A methionine sits at the centre of this site, an oily and flexible side chain with lysines, asparagines and serines close by. It belongs to a non-specific lipid-transfer protein from the flowering plants (Mesangiospermae), one of a family of small plant proteins that bind lipids. The binder was an antibody Fv, with a heavy chain (HC) and a light chain (LC).

Target sequence: MASLKVTMAFMMLLLLQESEAAISCNDVTKNLMPCVSYLMSGSGKPPSACCDGAKALSLAATSSDDKKAACECIKSVAGNVKYNAKLAEDLPGNCGITLPFSISAGIDCSKIS

Starting binder sequence: VH: EVQLVESGGGLVQPGGSLRLSCAASGFTLSNYFMHWVRQAPGKGLEWVAYIFDGINFKSYADSVKGRFTISADTSKNTAYLQMNSLRAEDTAVYYCARADPVEGDDDDDYGPETIRYWGQGTLVTVSS VL: DIQMTQSPSSLSASVGDRVTITCRASQSIKNYLAWYQQKPGKAPKLLIYSASTLQSGVPSRFSGSRSGTDFTLTISSLQPEDFATYYCQQGKRLPYTFGQGTKVEIK

In silico complex, binder last:
């Protein structure tokens, strides 16, 4: 009885530690700050600082949990209607990076692997 | 005329809380990147946080993440810095600042923002 | 984080002297470098942005230049009002980072 309860608590602690993402929304918005003016009112190519930030974020998001955390942050921001959706959709391609999701409020972050 | 006026500084014990205000005039605050930058007595400048309230963009330096919250109230044209779990190393003059866009170069149509206007600062002292 | 190494930490100079202050970035920041002047008890004041562009209302004796990751602020003929502390700041990536400052004092 006591041995089984201790074993279950230890297993639950291990599971909690394994599921924690290393990428926070603070990291996302820190890296993507140079993209904001471009996404709000720009045209043409994204600034190099924007692409550098997006690439750094893409490279840092190595685990499924990292990618889901970044996705949830971007989904939250994309719920604002004050940005140019076409520029946001095209941003990864225009920066030469691949994201496991599109930049939109409609993203299903649970399906990212 | 662009003006930024900080208030809310004072003496507080470690573990305490304080809220700083940055009243903006001469511009609409939510259209610009607003920053907090601090300077410990006799030391250099340290970036703390930004907000671009227009699309809910905000971020924090690692040294304050989880303890400080930046926000804005568009109806009052005011930015805020809520500081919780204060430590002695948070002792500093806190400046509110507005960043402006700058021209791009041959490779960029848009440059990153440049901090152009600063408030007078408000002193926060965290001491036992 | 991008580190900004500023030198010297202090210098003494006379009115009329040419003063040079340098900053080195730990990685490329292109031209996203600003210079600020700060007098005691006052907020920083923008002098130069984009490495070499003079802010409106700043005297032409101030100039900035870039060579790779090395940046220079030059005051061609120091005036009494130029005795202050000067900071460089990179604006390419957050966190924005500042040099540790250069205090320019009367000799």
């Amino acid at each position: 009885m006591a041995s089984l309860k201790v074993t279950m608590a230890f297993m639950m602690l291990l599971l909690l530690q394994e599921s924690e993402a290393a990428i926070s929304c603070n990291d996302v918005t820190k890296n993507l700050m140079p993209c904001v003016s471009y996404l709000m009112s720009g045209s043409g190519k994204p600034p190099s600082a924007c692409c550098d930030g997006a690439k750094a974020l893409s490279l840092a998001a190595t685990s499924s949990d990292d990618k889901k955390a970044a996705c949830e942050c971007i989904k939250s921001v994309a719920g604002n209607v004050k940005y140019n959706a076409k520029l946001a959709e095209d941003l990864p391609g225009n920066c030469g990076i691949t994201l496991p999701f599109s930049i939109s409020a409609g993203i299903d972050c649970s399906k990212i692997s | 005329e662009v003006q930024l006026v900080e208030s809310g500084g004072g003496l507080v014990q470690p573990g305490g809380s304080l809220r700083l205000s940055c009243a903006a005039s001469g511009f609409t605050l939510s259209n610009y990147f607003m920053h907090w930058v601090r300077q410990a007595p006799g030391k250099g400048l340290e970036w703390v946080a930004y907000i671009f309230d227009g699309i809910n963009f905000k971020s924090y330096a690692d040294s304050v993440k989880g303890r400080f919250t930046i926000s804005a109230d568009t109806s009052k044209n005011t930015a805020y810095l809520q500081m919780n779990s204060l430590r002695a190393e948070d002792t500093a003059v806190y400046y509110c600042a507005r960043a402006d866009p700058v021209e791009g170069d041959d490779d960029d149509d848009y440059g990153p923002e440049t901090i152009r206007y600063w408030g007078q600062g408000t002193l926060v002292t965290v001491s036992s | 984080d991008i580190q900004m190494t500023q030198s010297p930490s202090s210098l003494s100079a006379s009115v009329g002297d040419r003063v040079t202050i340098t900053c080195r970035a730990s990685q490329s920041i292109k031209n996203y470098l600003a210079w600020y002047q700060q007098k005691p008890g006052k907020a920083p004041k923008l002098l130069i942005y984009s490495a070499s562009t003079l802010q409106s209302g700043v005297p032409s004796r101030f100039s900035g230049s870039r060579s790779g990751t090395d940046f220079t602020l030059t005051i061609s003929s120091l005036q009494p009002e130029d005795f202050a502390t000067y900071y460089c700041q990179q604006g390419k990536r957050l966190p924005y980072t500042f040099g540790q400052g250069t205090k320019v004092e009367i000799k």

Residues were numbered sequentially along each chain. All structures and all verdicts on binding were computed, and none were measured. The central methionine was target Met33. In the starting model it met HC Phe33, Tyr50 and Phe57 and LC Leu94 and Tyr96. To one side, HC Asp62 formed a salt bridge with target Lys30; to the other, LC Lys92 formed one with target Asp52. The starting binder served as the first reference, and each round tested mutations against the reference of the moment.

The first round combined HC Tyr50Trp, in CDR-H2, with LC Tyr96Glu, in CDR-L3. Predicted binding of the target after this pair deteriorated markedly, so the reference stood. Tyr50 had hydrogen-bonded to the backbone of target Thr29 and touched Met33, which Tyr96 also covered. The model gave no reliable placement for the mutant. Putting a charged glutamate against oily Met33 was probably unfavourable, though the pair was never separated.

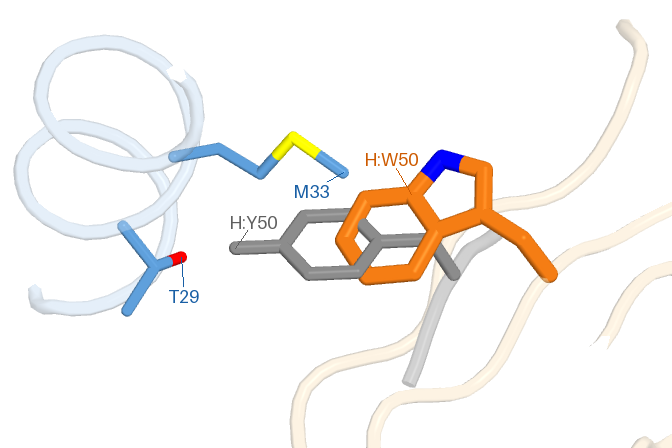
HC Tyr50Trp, drawn with target Thr29 and Met33; old side chain gray, new one orange, target residues blue. Only one of the repeated predictions is pictured each time, with dashes for its possible hydrogen bonds; only those that persist from model to model count as bonds in the text.

The second round made one mutation, LC Arg93Lys, in CDR-L3. The sequence containing it was predicted to bind the target far more loosely, and it was set aside. Arg93 had hydrogen-bonded to target Asn31; no trustworthy pose emerged for the lysine. Both side chains are positively charged, so charge alone was apparently not enough here.

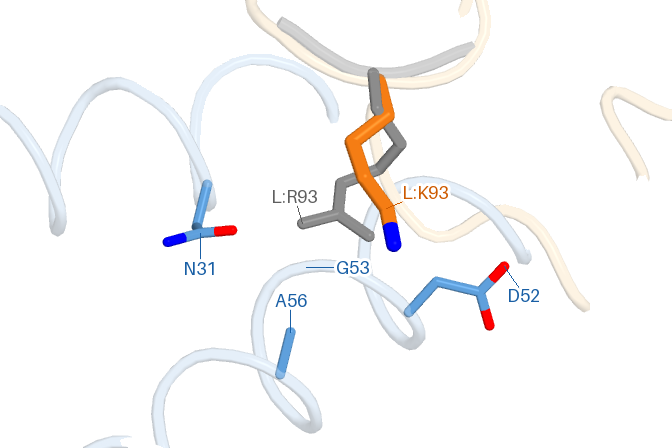
LC Arg93Lys, laid onto the earlier pose near target Asn31, Asp52, Gly53 and Ala56.

The third round tested HC Phe57Gly, in CDR-H2. Computed binding verdict: much worsened, with the reference retained. Phe57 had lain across target Thr29, Leu32, Met33, Val36 and Val77. Glycine has no side chain to cover that oily patch, which likely explains the loss, although the mutant's own pose was too uncertain to read.

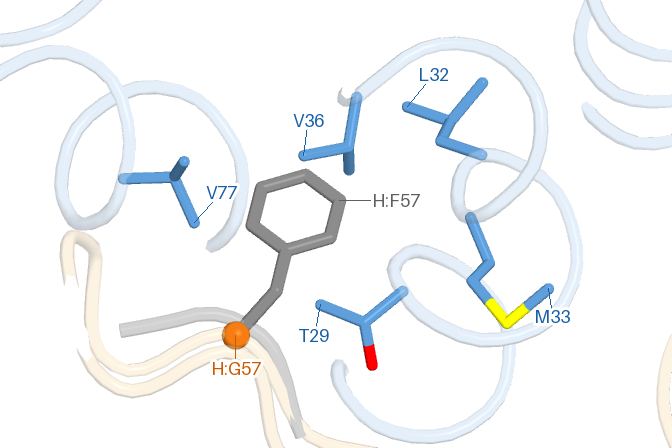
HC Phe57Gly, laid onto the earlier pose with target Thr29, Leu32, Met33, Val36 and Val77.

Round four paired HC Tyr110Ser, in CDR-H3, with LC Leu94Val, in CDR-L3. The double mutant was expected to bind less avidly than the reference, which was kept. Tyr110 had rested on target Pro47, and the serine held no lasting contact. Valine still met Met33 but no longer Lys30. Both replacements were smaller, so lost surface was a plausible cause, with the blame unassigned between them.

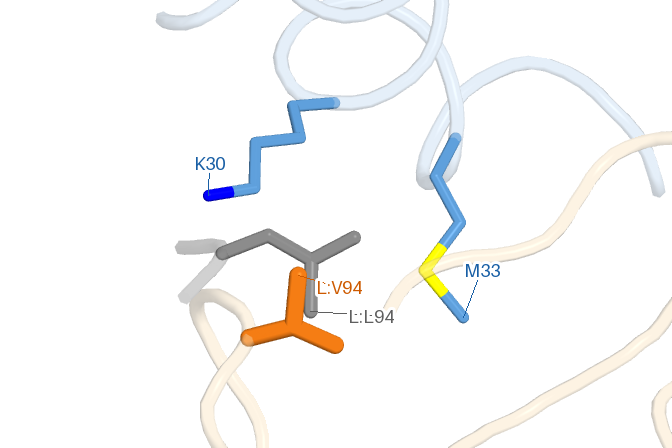
LC Leu94Val beside target Lys30 and Met33.

Round five returned to HC position 57 with Phe57Leu. Predicted binding of the target after this mutation improved, and the leucine was carried into the new reference. It kept contact with target Thr29 and Val77 while giving up Leu32, Met33 and Val36. The contacts alone did not explain the gain; perhaps a smaller oily side chain simply fitted better than the bulky ring.

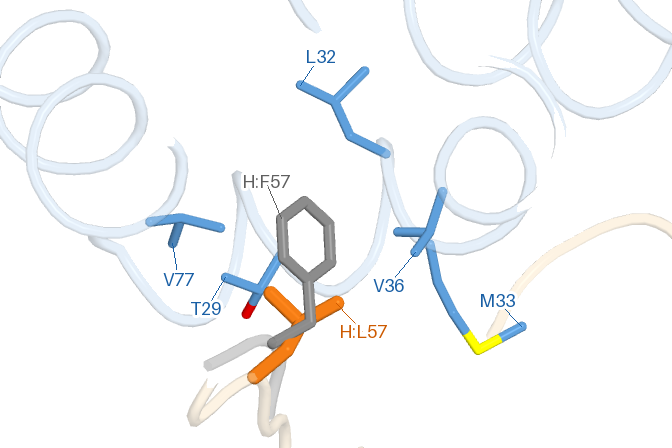
HC Phe57Leu with target Thr29, Leu32, Met33, Val36 and Val77.

Round six joined HC Phe33Ile, in CDR-H1, to HC Ser59Asn, in CDR-H2. The sequence containing both was modelled as binding far more loosely, so neither was kept. Phe33 had covered target Met33 and Val36. Ser59 had hydrogen-bonded to Asn26, through both its side chain and its backbone, and touched Thr29 and Lys30. No dependable pose was found. Losing the aromatic ring at 33 may have hurt, but the larger side chain at 59 was an equal suspect.

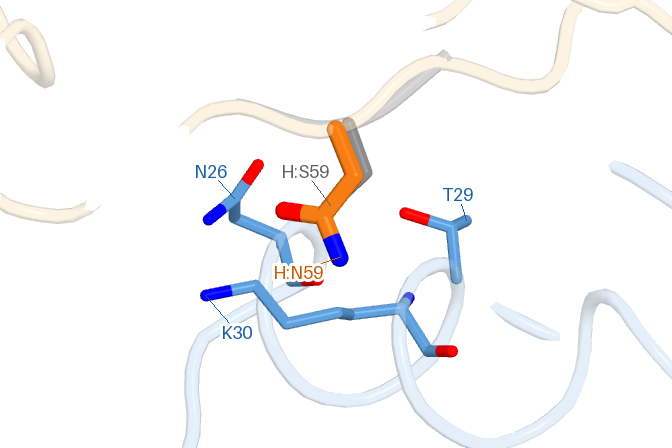
HC Ser59Asn, laid onto the earlier pose near target Asn26, Thr29 and Lys30.

Round seven tried HC Ile55Trp, in CDR-H2, with LC Tyr32Phe, in CDR-L1. Computed binding verdict: worsened, and the reference held. Tryptophan exchanged contact with target Asn80 for Val36, Met40 and Tyr83, keeping Val81. Phenylalanine lacks tyrosine's hydroxyl, so the hydrogen bond to the backbone of Ala49 vanished and only a glancing contact remained. That loss may have outweighed the tryptophan's new surface.

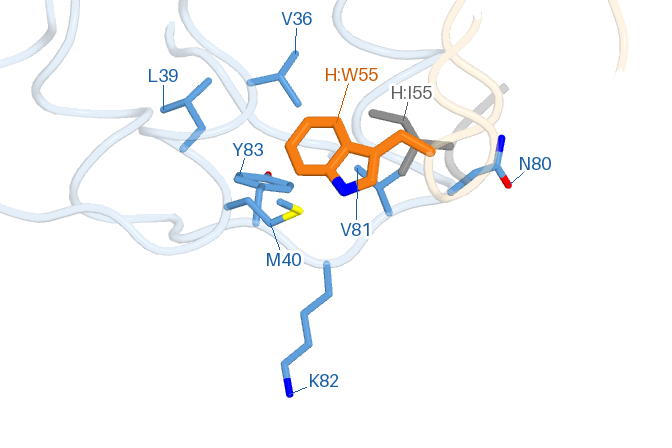
HC Ile55Trp among target Val36, Leu39, Met40, Asn80, Val81, Lys82 and Tyr83.

Round eight put phenylalanine back at HC 57, as Leu57Phe, together with HC Phe33Leu. This double mutant was predicted to bind far less avidly than the reference, and both mutations were dropped. Leu33 kept Met33 but lost Val36, while Phe57 reached target Asn26, Thr29, Lys30 and Met33. Meanwhile HC Tyr50 lost its hydrogen bond to the backbone of Thr29 and its contact with Met33. That disturbance of the neighbouring tyrosine might account for the result.

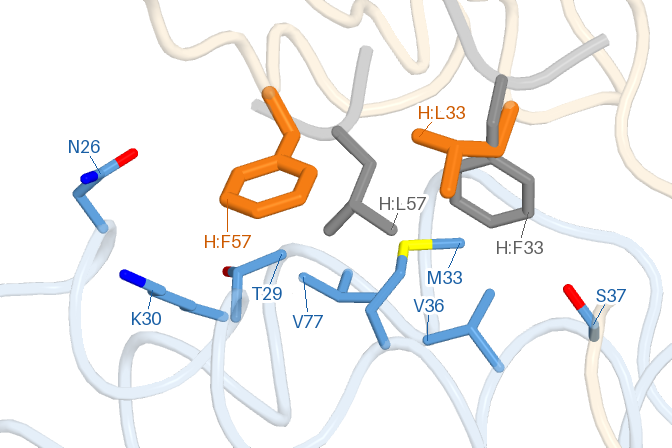
HC Leu57Phe and Phe33Leu with target Asn26, Thr29, Lys30, Met33, Val36, Ser37 and Val77.

Round nine combined HC Tyr110Trp with LC Arg93Phe. Predicted binding of the target after the change deteriorated, leaving the reference as it was. In this reference Tyr110 touched target Tyr38 and Gly42 and hydrogen-bonded to the backbones of Ser41 and Ser43. Tryptophan spread over more residues but lost those bonds. Phe93 gave up the hydrogen bond to Asn31 and lay against Asp52, an acidic residue for which an uncharged ring was probably a poor partner.

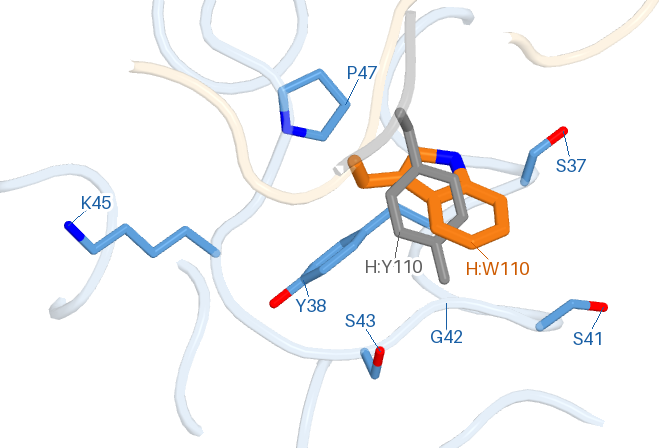
HC Tyr110Trp near target Ser37, Tyr38, Ser41, Gly42, Ser43, Lys45 and Pro47.

Round ten cut two side chains back, with HC Tyr110Ala and LC Lys30Gly, the latter in CDR-L1. The sequence containing both was predicted to bind with roughly unchanged tightness, so the reference was not replaced. Both positions lost steady contact, Lys30 having touched target Ser48. HC Pro112 and Glu113 gained contacts with Pro34 and Met33, which perhaps offset the losses.

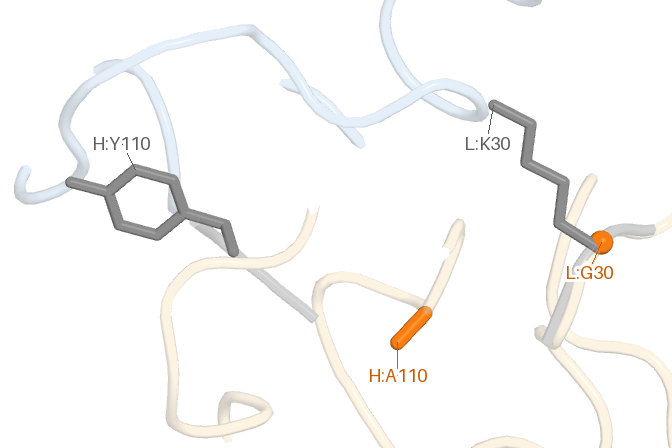
HC Tyr110Ala and LC Lys30Gly, with the old binder laid onto the new pose and no target residue close enough to be drawn.

Round eleven paired HC Ser59Gln with HC Asp108Leu, in CDR-H3. Computed binding verdict: sharply worsened, with neither mutation adopted. Ser59 had its bonds to target Asn26, and Asp108 rested on Pro47. The mutant's pose could not be trusted. Glutamine's greater bulk may have been hard to fit at 59, but the loss of Asp108's charge could equally have mattered.

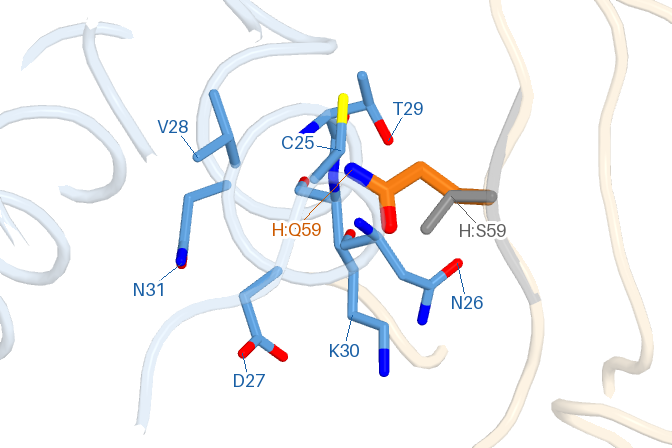
HC Ser59Gln, laid onto the earlier pose around target residues Cys25 to Asn31.

Round twelve joined HC Lys58Leu, in CDR-H2, to LC Lys92Phe, in CDR-L3. The double mutant was expected to bind more avidly than the reference, and both mutations entered the new one. Position 58 kept its hydrogen bond to target Thr29, which its backbone made. Phe92 still covered Ser48, Ala49 and Asp52 but could not form the lysine's salt bridge. LC Arg93 formed one with Asp52 instead, which may have made the exchange affordable. The two contributions were not separated.

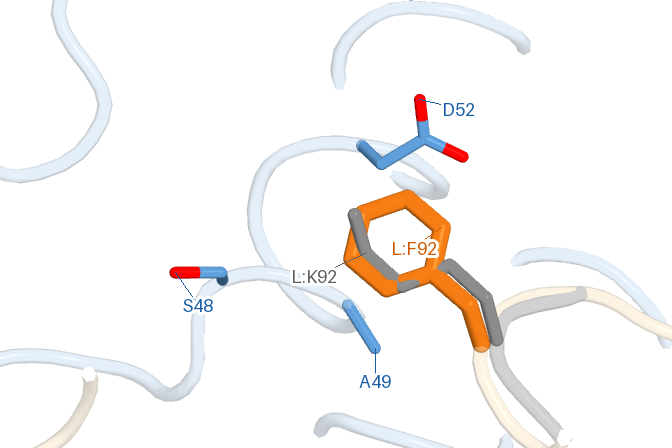
LC Lys92Phe over target Ser48, Ala49 and Asp52.

Round thirteen tested HC Leu58Arg with LC Leu94Ala. Predicted binding of the target after this pair deteriorated greatly, so both leucines stayed. Arg58 only grazed target Asn26 and Thr29, without the backbone hydrogen bond. Ala94 lost Met33 and scarcely reached Lys30. Alanine was probably too small to cover the methionine, though Arg58 may have shared the damage.

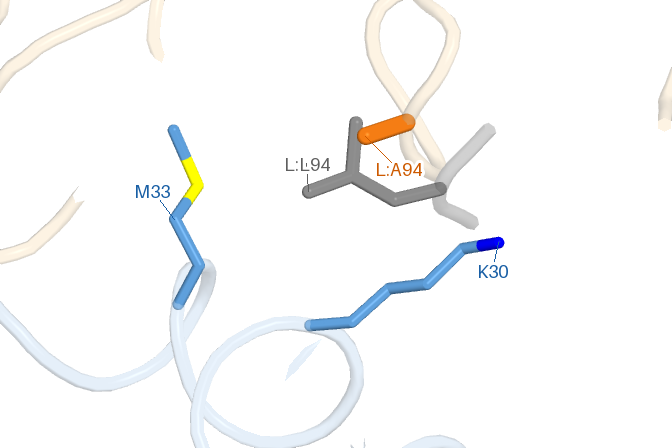
LC Leu94Ala beside target Lys30 and Met33.

Round fourteen made HC Ser59Ala alone. The sequence containing it was predicted to bind with about the same tightness, and the reference kept its serine. Alanine has no hydroxyl, so the side-chain hydrogen bonds to target Asn26 disappeared, while contact with Thr29 and Lys30 survived. Those bonds apparently contributed little overall.

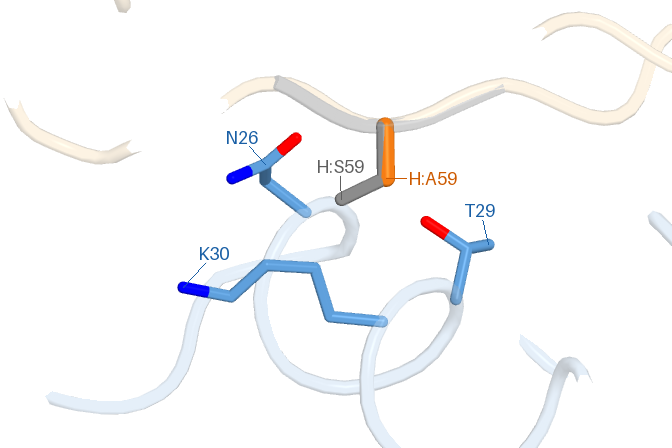
HC Ser59Ala with target Asn26, Thr29 and Lys30.

Round fifteen combined HC Ser59Ala with HC Ile55Arg. Computed binding verdict: improved, and both mutations joined the new reference. Arg55 kept contact with target Asn80 but gave up Val81. Its neighbour HC Asn56 gained hydrogen bonds to Ser76 and contact with Val77, a plausible source of the gain. Because Ser59Ala alone had left binding about level against the same reference, the improvement appeared to depend on Ile55Arg.

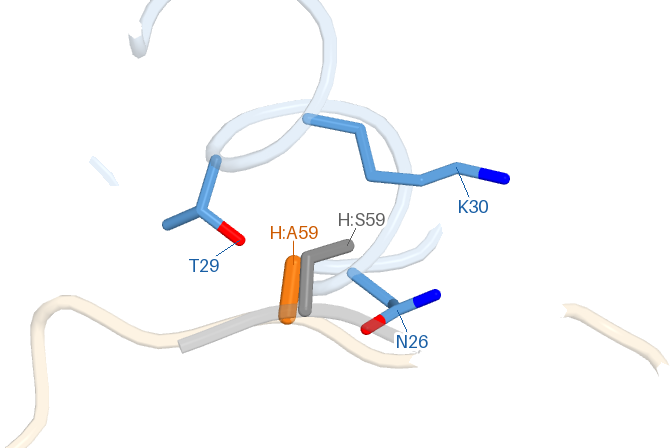
HC Ser59Ala, from the pair with Ile55Arg, near target Asn26, Thr29 and Lys30.

Round sixteen paired LC Tyr32Asp with LC Leu94Pro. The double mutant was predicted to bind far less avidly than the reference, which remained in place. Tyr32 had hydrogen-bonded to the backbone of target Ala49 and rested on it, while Leu94 had covered Lys30 and Met33. No reliable pose was obtained. Asp32 lacked the tyrosine's ring and Pro94 the leucine's flexible side chain, so lost contact was a likely cause, though not one that could be pinned to either.

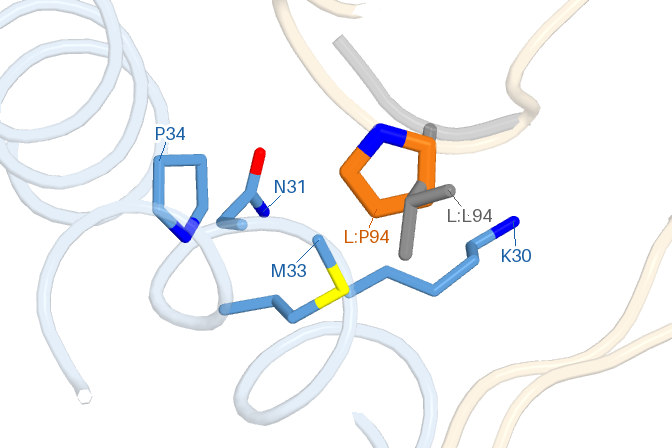
LC Leu94Pro, laid onto the earlier pose with target Lys30, Asn31, Met33 and Pro34.

The best design overall was therefore the reference from round fifteen. It carried HC Ile55Arg, Phe57Leu, Lys58Leu and Ser59Ala and LC Lys92Phe, and was predicted to bind far better than the starting binder.

Final binder sequence: VH: EVQLVESGGGLVQPGGSLRLSCAASGFTLSNYFMHWVRQAPGKGLEWVAYIFDGRNLLAYADSVKGRFTISADTSKNTAYLQMNSLRAEDTAVYYCARADPVEGDDDDDYGPETIRYWGQGTLVTVSS VL: DIQMTQSPSSLSASVGDRVTITCRASQSIKNYLAWYQQKPGKAPKLLIYSASTLQSGVPSRFSGSRSGTDFTLTISSLQPEDFATYYCQQGFRLPYTFGQGTKVEIK

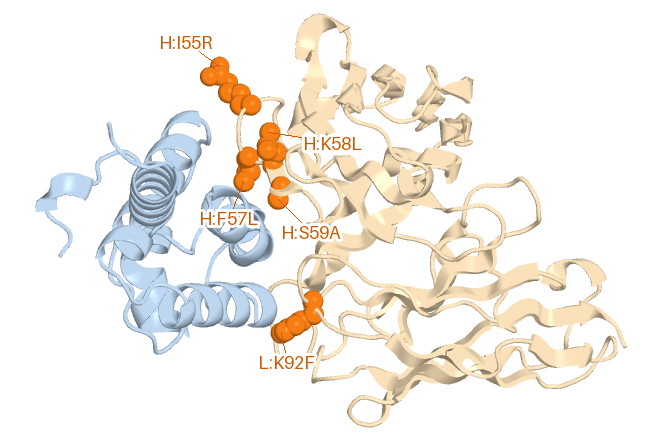
The whole final complex, target pale blue and binder pale orange, with the side chains changed from the start as orange spheres.

Taken together, the predictions favoured a binder that kept target Met33 well covered. HC 57 wanted a mid-sized oily side chain: leucine beat phenylalanine, and glycine failed badly. Leucine at LC 94 outlasted valine, alanine and proline, and phenylalanine at HC 33 outlasted isoleucine and leucine, though all of those were tested in pairs. Tyrosines at HC 50 and LC 96 also stayed, on the evidence of one shared round.

Around Asp52, arginine at LC 93 was the clearest need, since even lysine was much worse; phenylalanine suited LC 92 once Arg93 paired with the acid. LC 32 seemed to want tyrosine's ring and hydroxyl together. At HC 59, small was enough: alanine matched serine, while asparagine and glutamine appeared only in failing pairs. HC 55 favoured arginine over isoleucine, and tryptophan fared poorly in its pair. Leucine at HC 58 was favoured over lysine and arginine, again only in pairs. HC 110 was ambiguous, as its trimming to alanine was tolerated alongside a second change. HC Asp62, never varied, kept its salt bridge with Lys30 and was reasonable to preserve.

The things to avoid were bare glycine at the oily centre, acidic side chains in place of the light-chain tyrosines, and the assumption that more contacts meant tighter predicted binding.